# Designing a minibinder for lmo1707

The target is the UPF0435 protein lmo1707 from Listeriaceae, or possibly one domain of it. Its binding site spans helices and loops, mixing hydrophobic patches with charged side chains.

Target sequence: MNLETPSQENLNFMLTEITTKLKMVNVGVFENLELDSVDYNALVDIYQLIKRKSTFSPREMQLFAEELRRVRK

Starting binder, 84 residues: GKAEEIKEKLKGLSPKERRKALANIKFDDDEPIIIPKELVKEYDPSSVTSADDAKNFFAYYADKGDYEKANLMIEVFFKALDAQ

In silico complex, binder last:
């Protein structure tokens, strides 16, 4: 998948993968985010970090939640 | 603790630098999750108003496997940060 090109499809894919791995499913603050309302490259960076790890401690999940908040403009 | 040292080291970094630093971090499972016991007994999303408390409740409930309550704390956390 070519994530280098910003698109709504790529954004939605990454958010789904991230929230599923972090057990943040059905959290309204991540729903319906628009492409122009987020720092797309920051989200790509977070996705790549999440993808490399198989498990997450609660403290790691907490830290990534903070980073996800910073992605939103 | 190690978590606080990592947070302090991340202060002042650009968003890109922060995420690069995060890629090299490994959290030690020995650090306890600390929440005031009176807040745990009387859990109510409306009673949690600080970003730090919401963040710690998220970790506490995630550790217990109670993701319904943990995810409520994520919404409270974002709301508290937006109010700052």
């Amino acid at each position: 998948m070519n994530l280098e090109t910003p698109s709504q499809e790529n954004l939605n894919f990454m958010l789904t993968e991230i929230t599923t791995k972090l057990k943040m499913v059905n959290v309204g603050v991540f729903e319906n985010l628009e492409l122009d309302s987020v720092d797309y490259n920051a989200l790509v960076d977070i996705y790549q970090l999440i993808k490399r790890k198989s498990t997450f401690s609660p403290r790691e999940m907490q830290l990534f939640a903070e980073e996800l908040r910073r992605v939103r403009k | 603790g190690k978590a606080e040292e990592i947070k302090e080291k991340l202060k002042g970094l650009s968003p890109k630098e922060r995420r690069k630093a995060l890629a090299n971090i490994k959290f030690d499972d020995d650090e306890p999750i600390i929440i005031p016991k009176e807040l745990v007994k009387e859990y109510d999303p409306s009673s949690v108003t600080s970003a730090d408390d919401a963040k710690n409740f998220f970790a506490y409930y995630a550790d217990k496997g109670d993701y319904e309550k943990a995810n409520l704390m994520i919404e409270v956390f974002f709301k508290a940060l937006d109010a700052q």

Every structure here, and every gain, loss or tie, is computed rather than measured. Each step mutates the incumbent, the best binder so far. Mutations come in groups, so explanations are inferences. Residues belong to the binder unless assigned to the target.

## The helical contacts

Ala59 rests on target Pro58, while Asn71 hydrogen-bonds to the target backbone at Lys23 and Val25. What do Ala59→Pro and Asn71→Asp do?

The variant is predicted to bind more weakly, and the starting design stays. No reliable pose emerges. Proline may distort helix 4, and aspartate cannot donate hydrogen bonds as asparagine does.

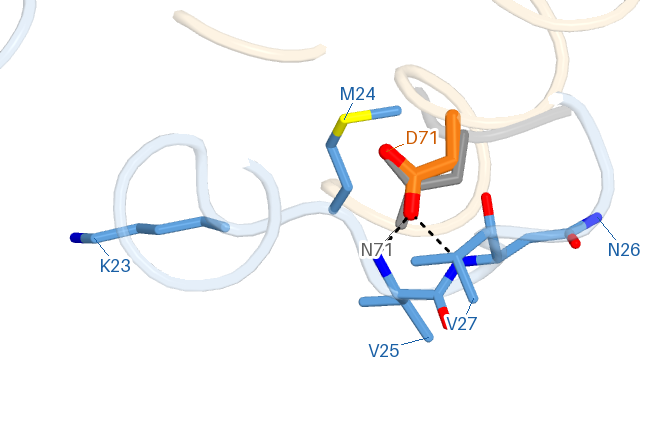
Asn71→Asp near target Lys23 to Val27, with the old side chain gray, the new orange and the target blue. Dashes in these pictures mark polar contacts in a single prediction; the description keeps to bonds found in a majority of the models.

Arg19 and Lys55 form salt bridges with target Asp45 and Glu66 respectively, and Tyr67 lies against target Lys23. How do Arg19→His, Lys55→Arg and Tyr67→Phe fare?

Weaker binding is predicted, with uncertain geometry. Histidine, shorter and mostly neutral, may forfeit the salt bridge, though either companion could contribute.

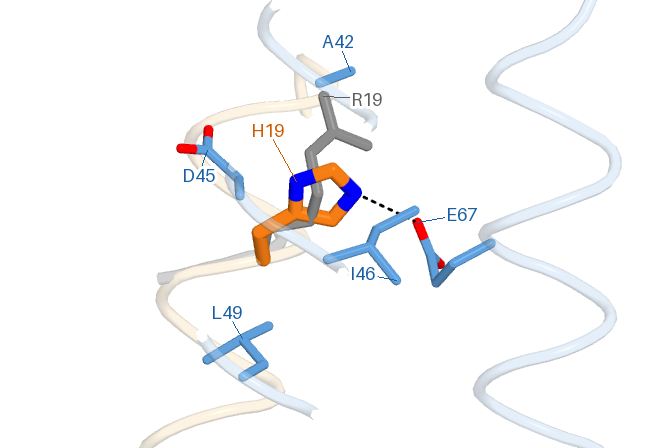
Arg19→His near target Ala42, Asp45 and Leu49.

Ala23 meets target Leu49, and Ala62 grazes target Pro58 and Met61. What follows from Ala23→Gly and Ala62→Glu?

This design is predicted to bind far more weakly and cannot be placed reliably. Glycine may loosen helix 2, while glutamate may crowd a charge against nonpolar neighbours.

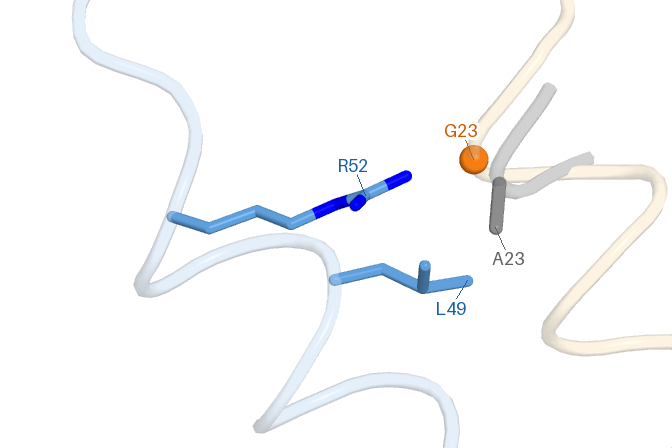
Ala23→Gly beside target Leu49 and Arg52.

Leu10 brushes target Leu63, Tyr67 meets target Lys23, and Glu75 hydrogen-bonds to the backbone of target Gly28. What about Leu10→Met, Tyr67→Lys and Glu75→Asp?

Predicted binding falls sharply, leaving the contacts unclear. The new lysine could repel target Lys23.

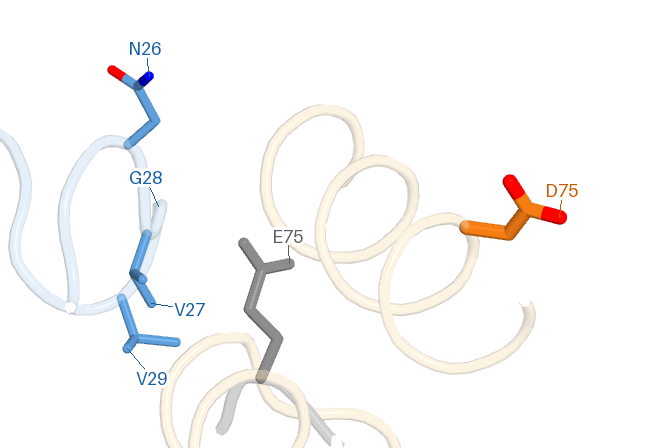
Glu75→Asp overlaid on the incumbent's pose, near target Val27 and Gly28.

Arg19 pairs with target Asp45, Asp63 touches target Pro58, and Asn71 nestles against target Met24 and Val27. What happens with Arg19→Met, Asp63→Glu and Asn71→Tyr?

The binder is predicted to bind much more weakly, without a dependable pose. Methionine cannot form a salt bridge, and tyrosine may be too bulky for asparagine's place.

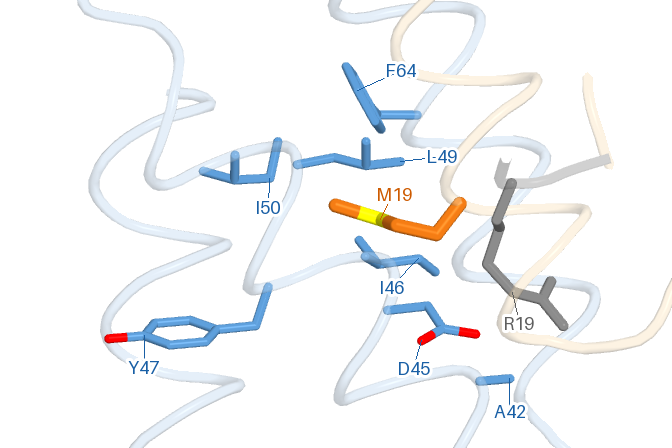
Arg19→Met overlaid on the incumbent's pose, near target Ala42 and Asp45.

Ala23, Glu75 and Phe77 touch target Leu49, Val27 and Glu66 respectively. How do Ala23→Trp, Glu75→Met and Phe77→Tyr compare?

Predicted binding is about the same, so the incumbent stays. Trp23 reaches target Arg52 and Tyr77 hydrogen-bonds to target Glu66, but the bond to target Gly28 disappears, along with some other backbone bonds. Gains and losses may cancel.

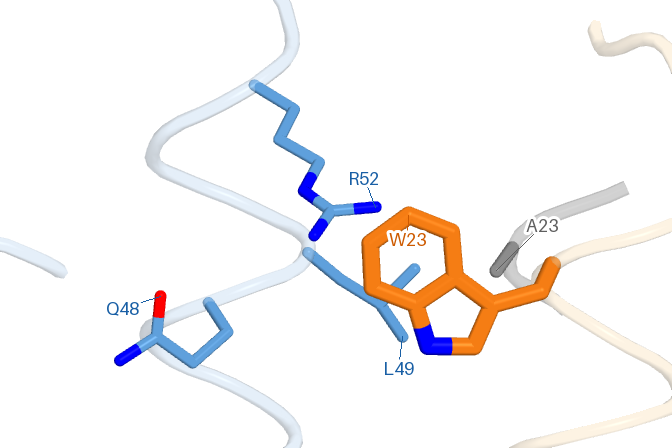
Ala23→Trp beside target Gln48, Leu49 and Arg52.

## Around target Gln62 and the binder's loop

Arg18 forms a salt bridge with target Glu67, close to the like-charged target Arg70, and Lys55 pairs with target Glu66. What do Arg18→Ala and Lys55→Ala bring?

The result is predicted to bind more weakly. Its placement is uncertain, but losing the salt bridges probably outweighs any relief from repulsion.

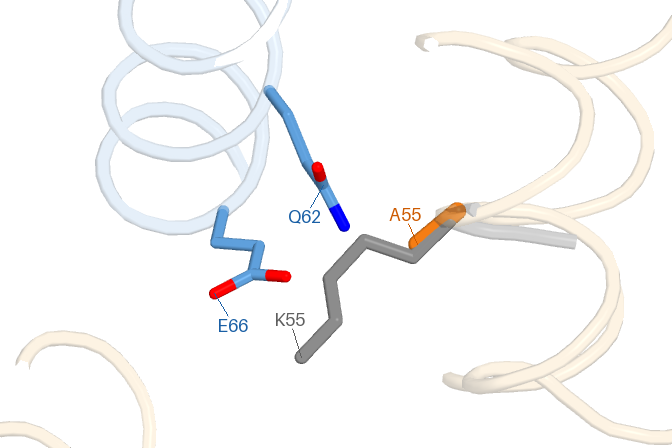
Lys55→Ala beside target Gln62 and Glu66.

Lys7 hardly reaches target Glu66, while Phe58 sits against target Met24, Met61 and Gln62. What comes of Lys7→Arg and Phe58→Tyr?

This variant is predicted to bind more tightly and becomes the incumbent. Arg7 forms a salt bridge with target Glu66 and a hydrogen bond with target Gln62, while Tyr58 keeps the ring's contacts. Arginine's reach and branched polar tip offer a plausible explanation, though tyrosine may help too.

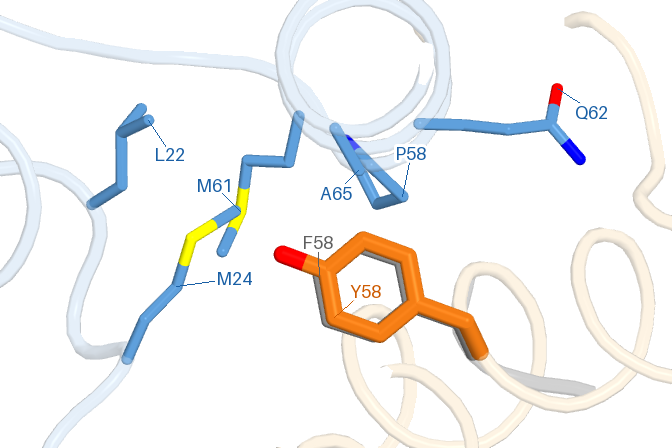
Phe58→Tyr among target Met24, Met61 and Gln62.

In the loop, Phe27 covers target Arg59, Glu60 and Leu63, and the backbone of Pro32 hydrogen-bonds to target Arg59. How do Phe27→Asn and Pro32→Tyr fare?

Much weaker binding is predicted, with no trustworthy pose. Asparagine lacks the ring's hydrophobic surface, and replacing proline may slacken the loop.

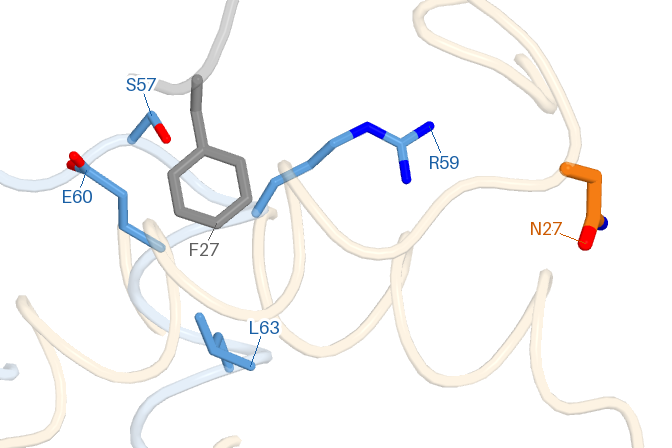
Phe27→Asn overlaid on the incumbent's pose, near target Arg59, Glu60 and Leu63.

Ile25 skims target Leu63, and Asp63 rests on target Pro58. What about Ile25→Val and Asp63→Ser?

Predicted binding is essentially unchanged, and neither mutation is kept. The smaller residues preserve the contacts, suggesting that neither isoleucine's extra carbon nor aspartate's charge is essential.

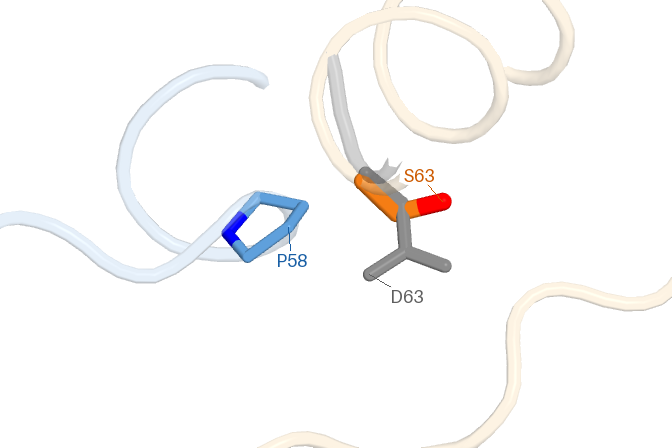
Asp63→Ser beside target Pro58.

Leu22 touches target Leu49, Leu63 and Glu67, while Lys55 engages target Gln62 and Glu66. What do Leu22→Tyr and Lys55→Asn do?

The prediction is roughly a tie, leaving the incumbent in place. Tyr22 leaves target Leu63 but hydrogen-bonds to target Glu67 and Arg70, and Asn55 hydrogen-bonds to target Glu66. These bonds may offset the lost salt bridge.

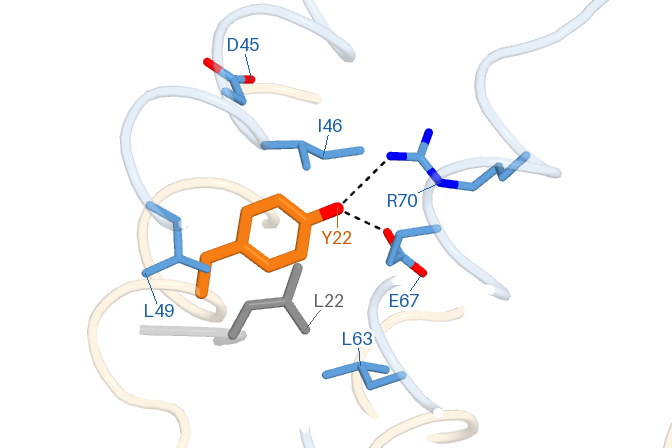
Leu22→Tyr among target Leu49, Leu63, Glu67 and Arg70.

Glu31 lies against target Arg59, and Tyr58 against target Met24, Met61 and Gln62. What follows from Glu31→Leu and Tyr58→Phe?

The design is predicted to bind more weakly, and its contacts are unresolved. Leucine may give up an attraction to target Arg59, or the tyrosine hydroxyl may matter.

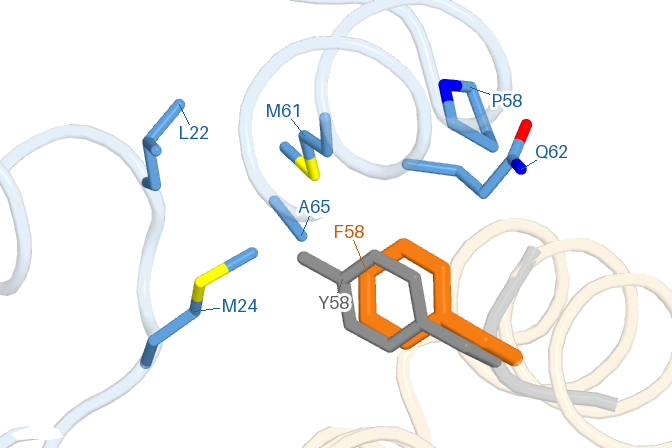
Tyr58→Phe among target Leu22, Met24, Met61 and Gln62.

## Helix 5 and its neighbours

Lys26 has no lasting target contact, Lys55 pairs with target Glu66, and Ile74 fits against target Met24, Val27 and Phe30. What happens with Lys26→Glu, Lys55→Glu and Ile74→Leu?

Predicted affinity drops steeply, and no clear pose results. Glu55 probably repels target Glu66, and leucine's different branching may fit the hydrophobic patch poorly.

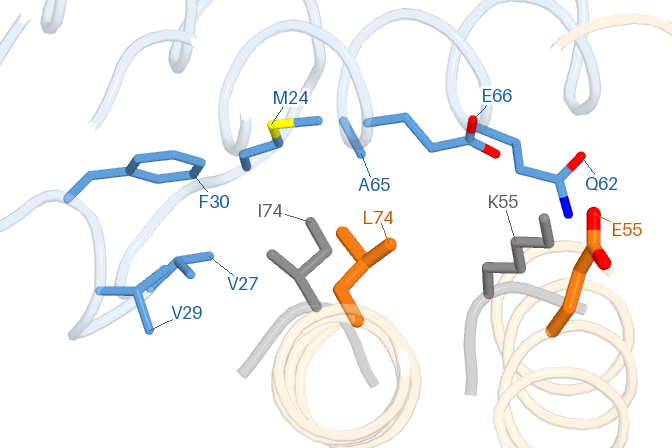
Ile74→Leu and Lys55→Glu overlaid on the incumbent's pose, near target Val27, Phe30 and Glu66.

Asp29 hydrogen-bonds to target Ser57, while Phe78 lies among target Val29, Phe30, Leu68, Arg69 and Arg72. How do Asp29→Ile and Phe78→Glu compare?

This variant is predicted to bind far more weakly. Its geometry is uncertain, but glutamate probably suits the hydrophobic residues badly despite the nearby arginines, and isoleucine's side chain cannot hydrogen-bond.

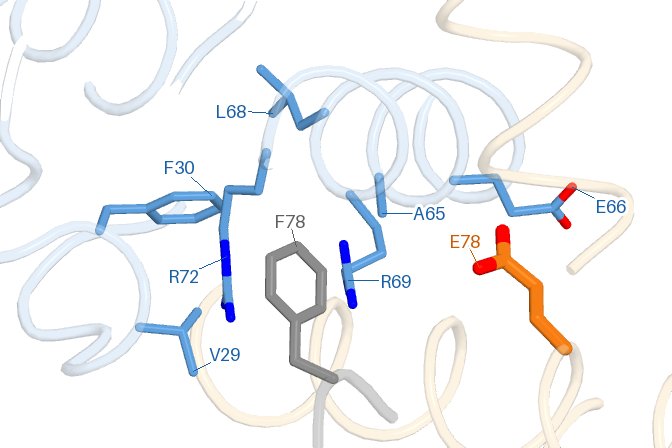
Phe78→Glu overlaid on the incumbent's pose, among target Val29, Phe30, Leu68 and Arg69.

Tyr67 and Asn71 both contact target Lys23, and Asp82 forms salt bridges with target Arg69 and Arg72. What do Tyr67→Asp, Asn71→Asp and Asp82→Glu bring?

Far weaker binding is predicted, without a settled pose. Any attraction to target Lys23 seems insufficient to replace an aromatic ring and a hydrogen-bond donor.

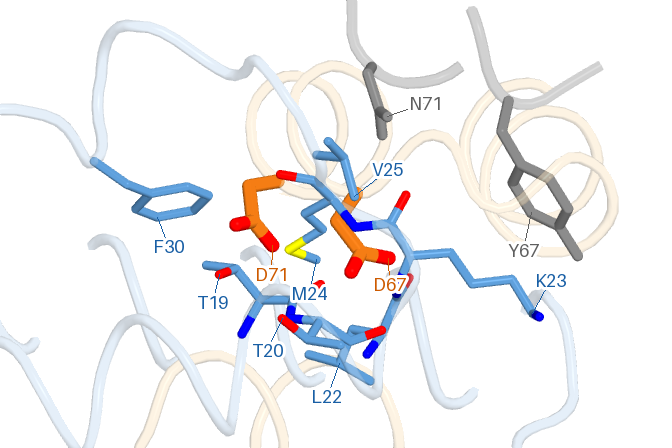
Asn71→Asp and Tyr67→Asp overlaid on the incumbent's pose, near target Lys23, Met24 and Val25.

## The rim and helix 4

Glu8 and Asp30 make no persistent target contact, and Pro15 only grazes target Asp45. What comes of Glu8→Lys, Pro15→Gly and Asp30→Asn?

The design is predicted to bind far more tightly and becomes the incumbent. The new residues engage the target no more than the old. Elsewhere, Ala3, Lys55 and Tyr58 gain packing against target Arg59, Glu66 and Ala65 respectively, while Arg7 and Asn71 lose some contact. These shifts do not explain so large a gain; reduced negative charge or altered loop flexibility might contribute.

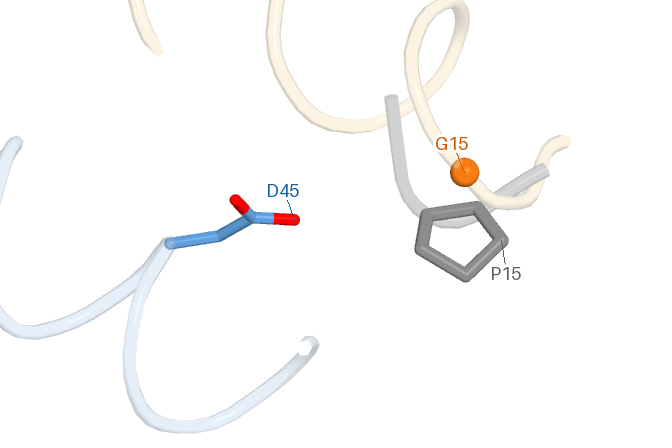
Pro15→Gly near target Asp45.

Lys55 bonds to target Gln62 through its backbone and to target Glu66 through its charge, while Phe57 has no consistent target contact. What about Lys55→Glu and Phe57→Leu?

The variant is predicted to bind much more weakly and is dropped. Glu55 still touches target Gln62 but loses those bonds, and Leu22 and Ile25 lose contact with target Leu63. Repulsion from target Glu66 is a likely cause, although Leu57, still off the interface, could disturb the binder's fold.

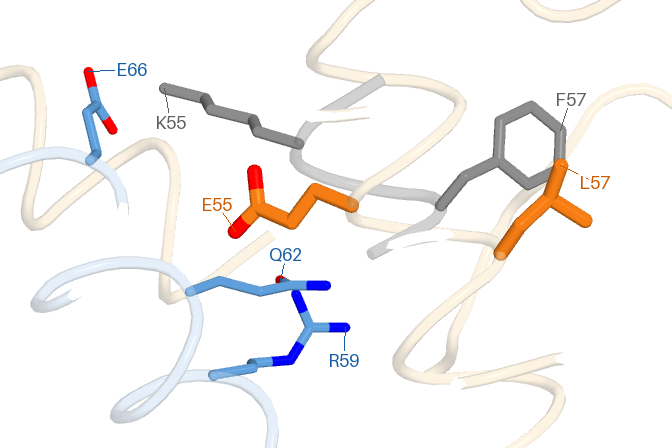
Lys55→Glu and Phe57→Leu with target Arg59, Gln62 and Glu66.

## The whole interface

The best design carries Lys7→Arg, Glu8→Lys, Pro15→Gly, Asp30→Asn and Phe58→Tyr, and is predicted to bind far more tightly than the start, with a confidently modelled interface.

Final sequence: GKAEEIRKKLKGLSGKERRKALANIKFDDNEPIIIPKELVKEYDPSSVTSADDAKNFYAYYADKGDYEKANLMIEVFFKALDAQ

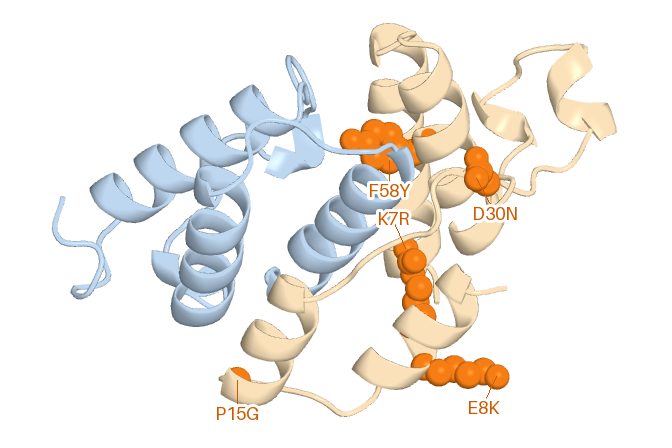
The final complex, with the target pale blue, the binder pale orange and side chains changed from the start as orange spheres.

The predictions favor hydrophobic anchors flanked by complementary charges. Aromatic residues at binder positions 27, 58 and 78 cover the patches around target Leu63, Met61 and Phe30 respectively, supported by Leu22, Tyr67 and Ile74. Positive residues at 7, 18, 19 and 55 face the target's acidic Asp45, Glu66 and Glu67, while Asp82 meets target Arg69. Asn71 offers a compact hydrogen-bond donor to the target backbone. At the rim, Lys8, Gly15 and Asn30 are favored as a set.

Tryptophan at 23, valine at 25, asparagine at 55 and serine at 63 appear tolerated in the combinations tried. Although no mutation is tested alone, the predictions argue against acidic residues at 55, 62, 71 or 78, a charge at 67, losing the ring at 27, and introducing glycine or proline into the contacting helices.